The target was a bacterial RelE/ParE family toxin of a type II toxin-antitoxin system.

Target sequence: MKLVFSPVAIEDLQRLYIFISERNPSSLKKAAKRLRQAFEILKEHPLIGYELDHLTGIRELLVPFGKGNYVIRYRAEKKRVSIAHLWHSREDREAKEA

Starting nanobody, numbered sequentially along the chain: DVQLVESGGGLVQAGGSLGLSCAASGTIDDVYFVGWYRQAPGKQREMVATSVLGEMEIYADSAKGRFTISRDNAKNTVYLQMNSLKPEDTAVYYCNYLLQRSSGVAQLYWGQGTQVTVSS

Predicted structure:
Amino acid sequence: MKLVFSPVAIEDLQRLYIFISERNPSSLKKAAKRLRQAFEILKEHPLIGYELDHLTGIRELLVPFGKGNYVIRYRAEKKRVSIAHLWHSREDREAKEA
Amino acid sequence: DVQLVESGGGLVQAGGSLGLSCAASGTIDDVYFVGWYRQAPGKQREMVATSVLGEMEIYADSAKGRFTISRDNAKNTVYLQMNSLKPEDTAVYYCNYLLQRSSGVAQLYWGQGTQVTVSS
């Protein structure tokens, strides 16, 4: 399985790394390693995530880190895993204030 | 402070090849992303290729199979090899880095851009 990122997912990943480094700069290397491992798991086990919507085939994988989870929203396709969005659960809490 | 310098742009005939480079200088602890973006006149800037620390390489559909991102970690330099160039590849090409300095907060840095022109 190949791993593909949308342009939005690349921006999400950059934002996520900045978010982590703002809270604890020394943890960013560990966080990056944890995310790389999760992406390798998705390449090997594309259906491991929870199916969020039957019609679109969107899935989510939760990856424990710190006081929450990384959330990887993706779709398992015939030849690839397509990463649509990424965030940390603490970001989601902050974003809901809008 | 961190400075990014792109080079290698220029004029090339359709079907030709061109290599871009982007050197980062200054106080750099860790590099997490390096990438190439481009912006054609009247269009939005778009991602062309991104390399994540640990050698995960991501390409836009328009670049896949023709462009190759690579890096020299010792020189903090990222490259974009562009083959089978088309007139629609004409754009200003920008590199970016997401990196940590001694202050510890990761920041996104952009180069000034290098013009690539592909004539038919």

All structures and outcomes described here were predicted by a model, and none was measured.

The first variant was F33W/V105S. The binder's F33, in CDR1, lay against target L13, Q14 and Y17, and its V105, in CDR3, against target E22. The variant ranked worse than the start, which remained the running best. W33 reached target I10 but left Y17, while S105 touched S21 and E22. The larger ring may have fitted this helix less well.

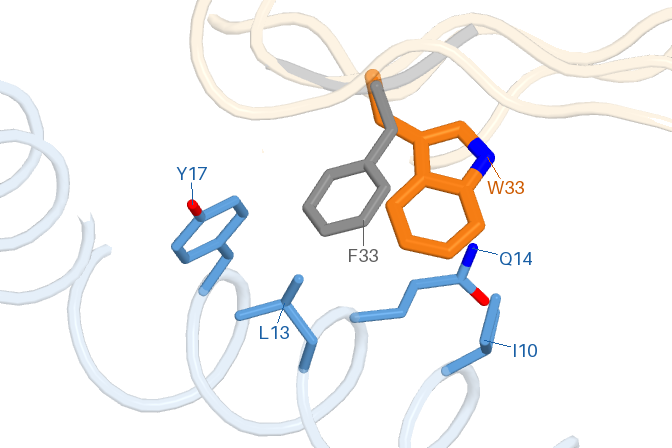
F33W near target I10, L13, Q14 and Y17, with the old side chain gray, the new one orange and target residues blue. Dashes in these pictures mark polar contacts in a single prediction; the text goes by what most predictions agree on, which may be fewer bonds.

Y32E/F33G replaced two CDR1 rings, Y32 against target Y17, L28, K29 and A32, and F33 against L13, Q14 and Y17. The ranking was about unchanged, and the pair was not kept. G33 had no stable contact, but E32 formed a salt bridge with target K29, and binder L53 gained target L13, Y17 and L35, perhaps compensating.

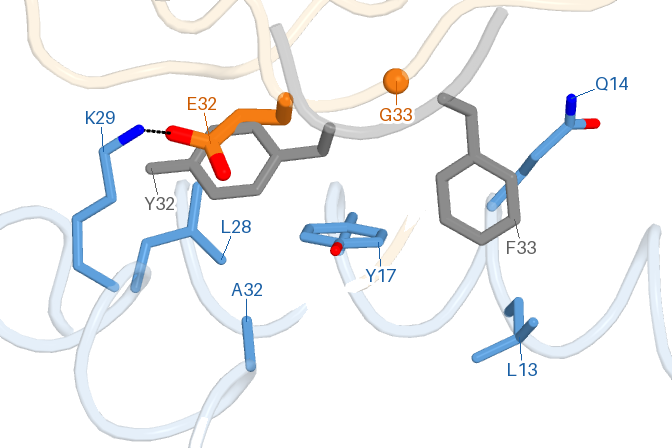
Y32E/F33G near target L13, Q14, Y17, L28 and K29.

In I58T/L98Y, the old CDR2 isoleucine had touched target F5 and I10, and the CDR3 leucine Q14, Y17 and I18. The calculation strongly disfavored the pair and gave no reliable binding geometry. Crowding by the tyrosine was one possible cause.

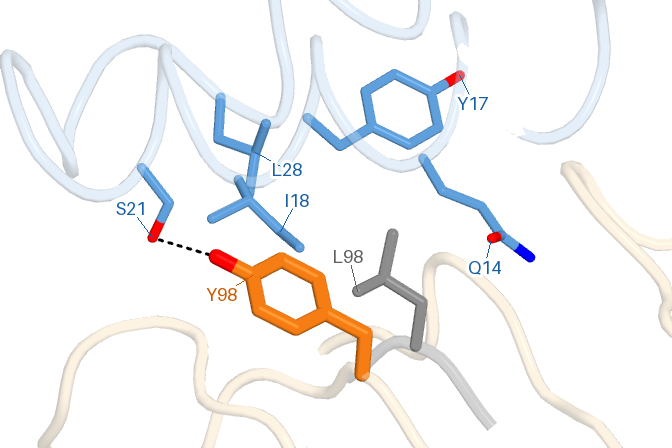
L98Y near target Q14, Y17 and I18.

D30E/Y32R altered two CDR1 neighbors of target K29: D30 formed a salt bridge with it, and Y32 lay alongside. This variant ranked far worse and could not be placed with confidence. Arginine beside a lysine may have introduced repulsion.

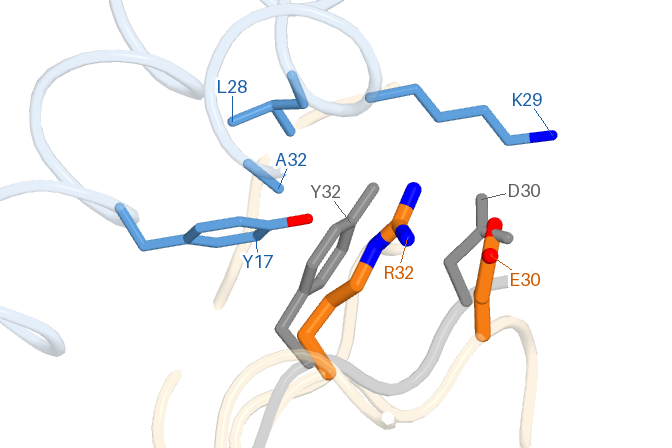
D30E/Y32R near target Y17, L28, K29 and A32.

Y32M/V52L exchanged the ring on target Y17, L28, K29 and A32 for a flexible chain and lengthened V52, a CDR2 residue without a stable contact. The pair was predicted to improve binding and became the running best. M32 retained only target Y17 and L28, but L52 reached L13 and F39. Binder M56 traded target F5 for E40, and binder D61 formed a salt bridge with target R80. The leucine's longer hydrophobic reach plausibly helped, although neither replacement was tested alone.

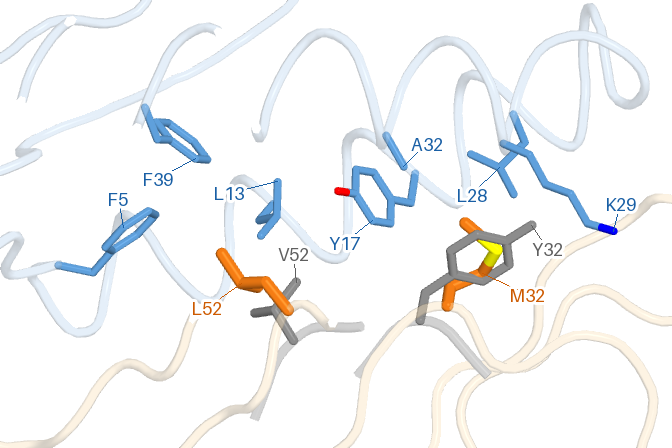
Y32M/V52L near target L13, Y17, L28 and F39.

I58L/G104Y changed I58, now resting on target strand residues L3 and F5, and G104 in CDR3, which only brushed S21 and P25. It was far inferior by the score. No dependable complex emerged to show which replacement was responsible.

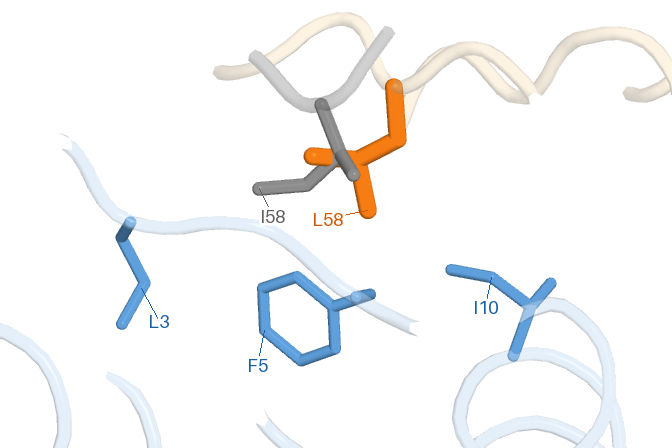
I58L near target L3, F5 and I10.

F33N/N96T replaced the ring covering target L13, Q14 and Y17, along with a CDR3 asparagine that grazed Q14. The calculation disfavored it. N33 only skimmed the helix, T96 made no lasting contact, and binder Y37 lost its hydrogen bond to target Q14. Unlike in the F33G variant, no new contacts appeared to offset the missing ring.

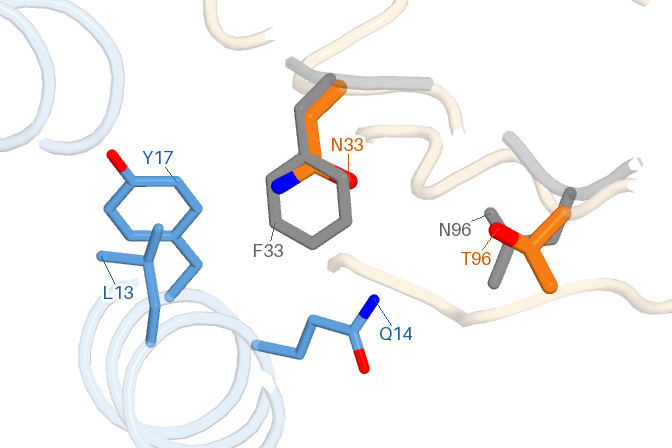
F33N/N96T near target L13, Q14 and Y17.

G54W/Q100M/G104S changed two glycines at the fringe, G54 in CDR2 near target R36 and G104 near S21 and P25. It also replaced Q100 in CDR3, which touched target L28 and hydrogen-bonded to the P25 backbone. The set was predicted to be very damaging. W54 met target R36 and M100 lay on P25 and L28, but the hydrogen bond was gone, S104 had no stable partner, and binder M56 left target E40. Nonpolar contact may have been a poor substitute for that bond.

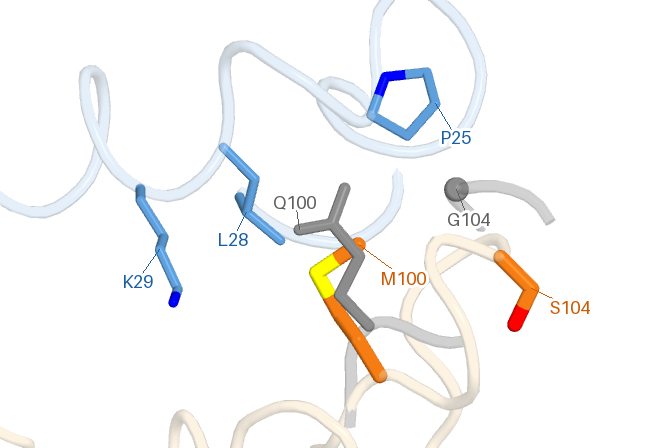
Q100M/G104S near target P25, L28 and K29.

M32Y/V105P restored tyrosine where methionine touched target Y17 and L28, and put proline where valine grazed S21 and E22. It ranked worse. Y32 regained target K29 and P105 settled against S21 and E22, but binder L52, M56 and A106 lost target F39, E40 and I18, respectively. Proline's rigid backbone may have shifted the fit.

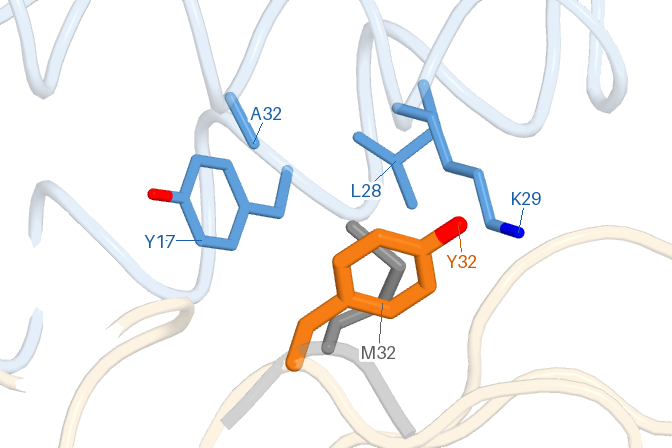
M32Y near target Y17, L28, K29 and A32.

F33I/M56L/I58T changed F33 on target L13, Q14 and Y17, M56 in CDR2 on L3, F39 and E40, and I58 on L3 and F5. The calculation favored the trio, which became the running best. I33 kept the ring's partners, L56 lay against target R36 and F39, and T58 touched F5 and I10 while hydrogen-bonding to the F5 backbone. Binder T50 gained target I10, and binder L52 moved from target F39 to F5. Threonine offers both a hydroxyl and a methyl, which probably suited the exposed strand, though the credit could not be divided.

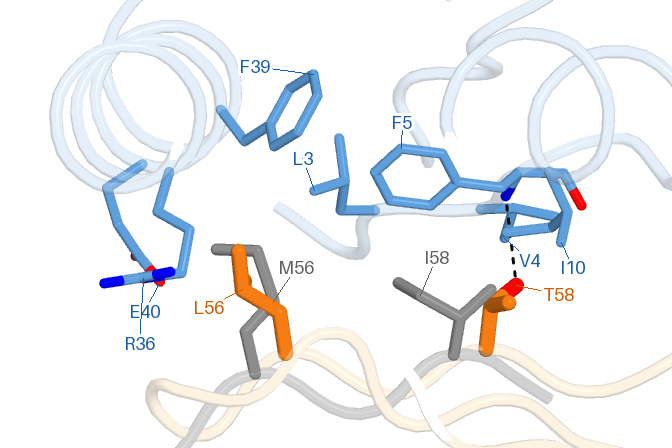
M56L/I58T near target L3, F5, I10, R36 and F39.

L52H/L53V/L56P replaced three CDR2 leucines: L52 on target F5 and L13, L53 at the edge of R36, and L56 on R36 and F39. It was predicted to impair binding severely. H52 hydrogen-bonded to target Y17, but V53 and P56 made little contact, and binder E55 approached the like-charged target E40. Binder T58 and Q100 both lost their bonds to the target backbone, suggesting a disturbance that spread beyond the loop.

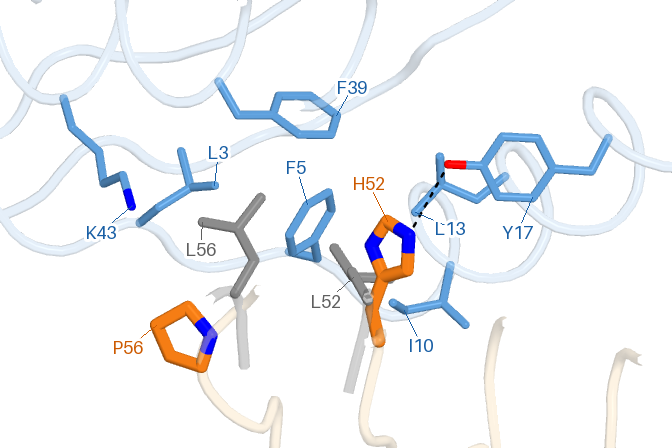
L52H/L56P near target L3, F5, L13, Y17 and F39.

I33L/Q100V/A106I altered I33 on target L13, Q14 and Y17, Q100 on P25 and L28, and A106 in CDR3, which touched I18 and bonded through its backbone to S21. The variant ranked far worse, with no trustworthy placement. Valine could not supply glutamine's side-chain hydrogen bond, and isoleucine may have been too large at 106.

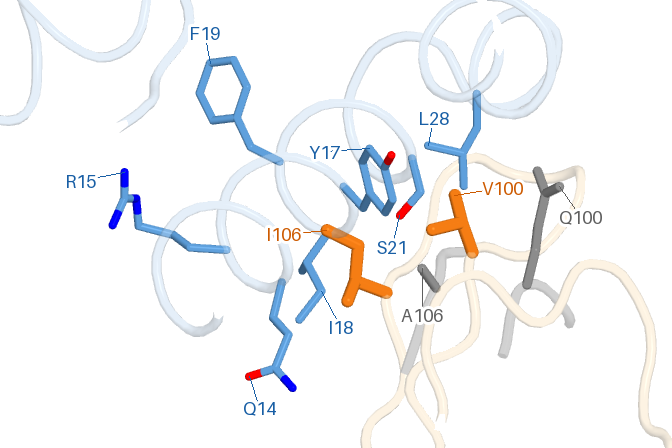
Q100V/A106I overlaid on the earlier design's pose, near target I18, S21 and L28.

I33V/T50K shortened the side chain on target L13, Q14 and Y17 and put a charge in CDR2 where threonine touched I10. The calculation strongly disfavored it and left the complex uncertain. Burying lysine against a hydrophobic residue would be costly, which offered one explanation.

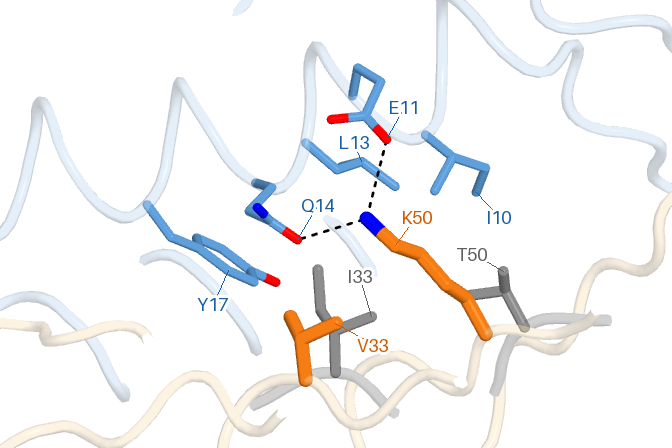
I33V/T50K near target I10, L13, Q14 and Y17.

E57D/L98I changed a CDR2 glutamate that brushed target L3 and the leucine now lying on Y17 and I18. It was far inferior by the score. D57 remained peripheral, while I98 touched target Q14 instead, and binder A106 and L56 lost target I18 and R36, respectively. Side-chain shape apparently mattered at 98, since isoleucine is just as large but branches closer to the backbone.

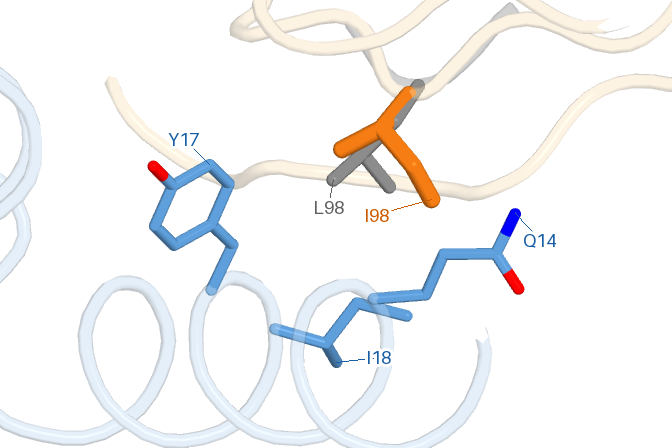
L98I near target Q14, Y17 and I18.

L98W/G104I/A106K enlarged three CDR3 residues: L98 on target Y17 and I18, G104 near S21 and P25, and A106 on I18 and S21. The set was predicted to be very damaging, and no convincing bound arrangement was found. The loop probably lay too close to the helix to take so much bulk.

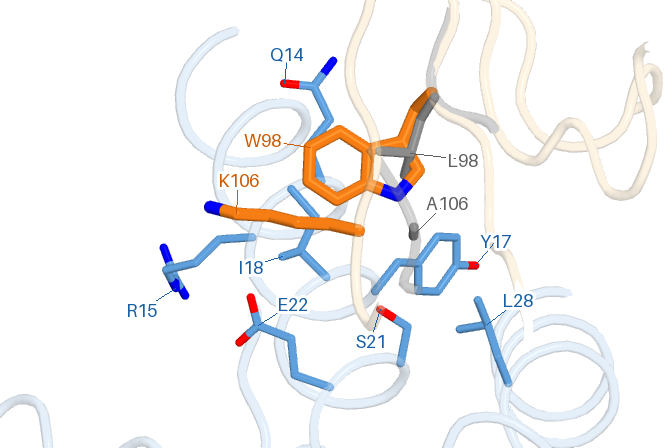
L98W/A106K overlaid on the earlier design's pose, near target Y17, I18, S21 and E22.

G54R/Q100Y replaced the glycine skirting target R36 and E40 and the glutamine bonded to P25. It ranked far worse. R54 found no stable partner, Y100 lay on target L28 and K29 without the hydrogen bond, and binder D30 and L56 lost packing against target K29 and R36, respectively. This again suggested a role for Q100, although both this and the Q100M variant also removed G54.

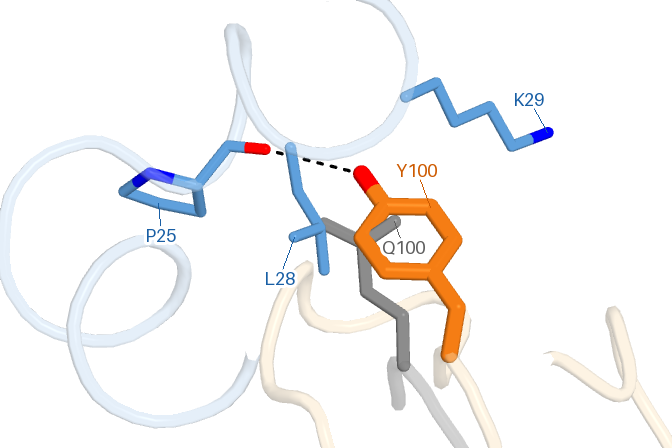
Q100Y near target P25, L28 and K29.

I33Y/L56I/G104N changed I33 on target L13, Q14 and Y17, L56 on R36 and F39, and G104 near S21 and P25. The calculation strongly disfavored it. The modelled complex was too uncertain for contacts to explain why.

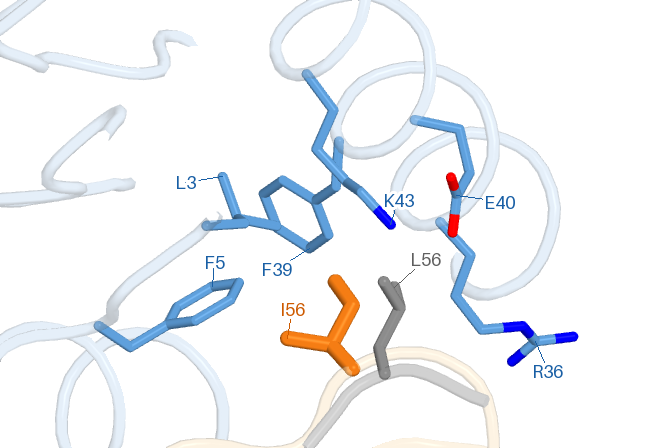
L56I overlaid on the earlier design's pose, near target R36, F39 and E40.

M32Y/T50V returned tyrosine to the position touching target Y17 and L28, and swapped a hydroxyl for a methyl beside I10. The pair was predicted to be advantageous and became the running best. Y32 added target K29 and A32, V50 stayed on I10, and binder L52 and V105 gained target F39 and E22, respectively. Valine plausibly matched the nonpolar I10 better. M32Y had ranked worse alongside V105P, so the accompanying residues evidently mattered.

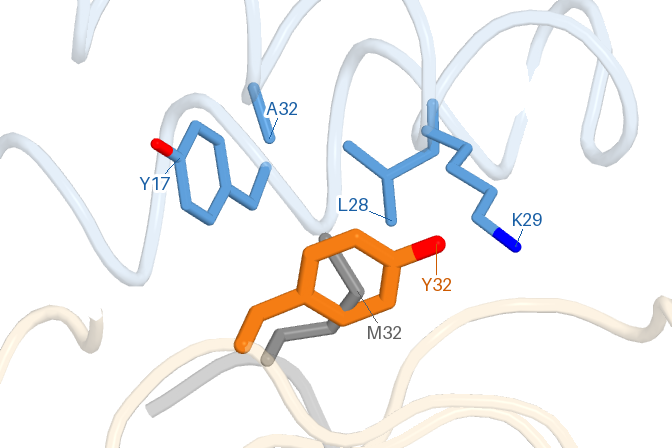
M32Y near target Y17, L28, K29 and A32.

L52P/L56V shortened the leucine on target F5, L13 and F39 and the one on R36 and F39. It was inferior by the score and was not kept. P52 touched target F5 and I10, and V56 only L3. Binder L53 took over target R36 and F39, but seemingly did not make up for the lost reach.

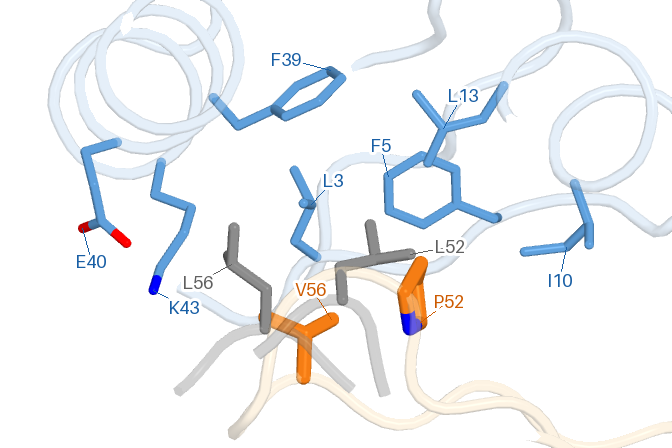
L52P/L56V near target L3, F5, I10, L13 and F39.

The best design overall carried F33I/T50V/V52L/M56L/I58T, with position 32 back at tyrosine. It ranked far better than the start, and its interface was predicted with confidence.

Final sequence: DVQLVESGGGLVQAGGSLGLSCAASGTIDDVYIVGWYRQAPGKQREMVAVSLLGELETYADSAKGRFTISRDNAKNTVYLQMNSLKPEDTAVYYCNYLLQRSSGVAQLYWGQGTQVTVSS

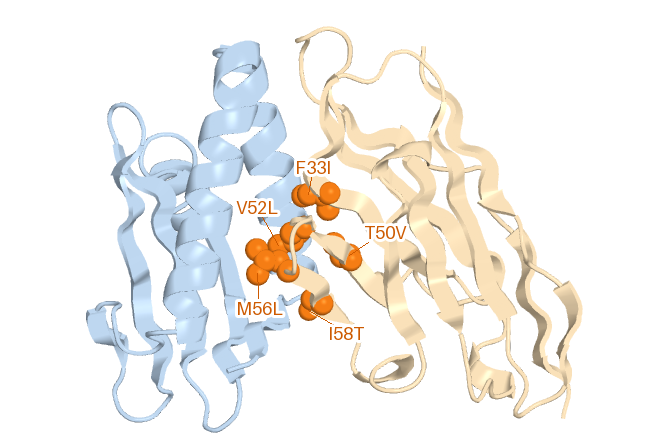
The final complex, with the target pale blue, the binder pale orange and side chains that differ from the start as orange spheres.

The predictions favored a binder that covered the target's hydrophobic surface with medium-sized aliphatic side chains: I33 on target L13, Q14 and Y17, V50 on I10, L52 on F5, L13 and F39, L56 on R36 and F39, and L98 on Y17 and I18. Binder Y32 covered target Y17, L28, K29 and A32, although methionine and glutamate were tolerated there in certain combinations. Polar anchors surrounded this surface. Binder T58 and Q100 bonded to the target backbone at F5 and P25, binder D30 paired with target K29, and the backbone of the small binder A106 bonded to target S21.

The predictions disfavored variants that added bulk at binder positions 54, 98, 104 or 106, placed positive charge at 32 or 50, removed Q100, or put proline in the contacting loops. Even a variant with isoleucine for leucine at 98 ranked far worse. Because every variant combined replacements, each of these preferences at a single position remained an inference.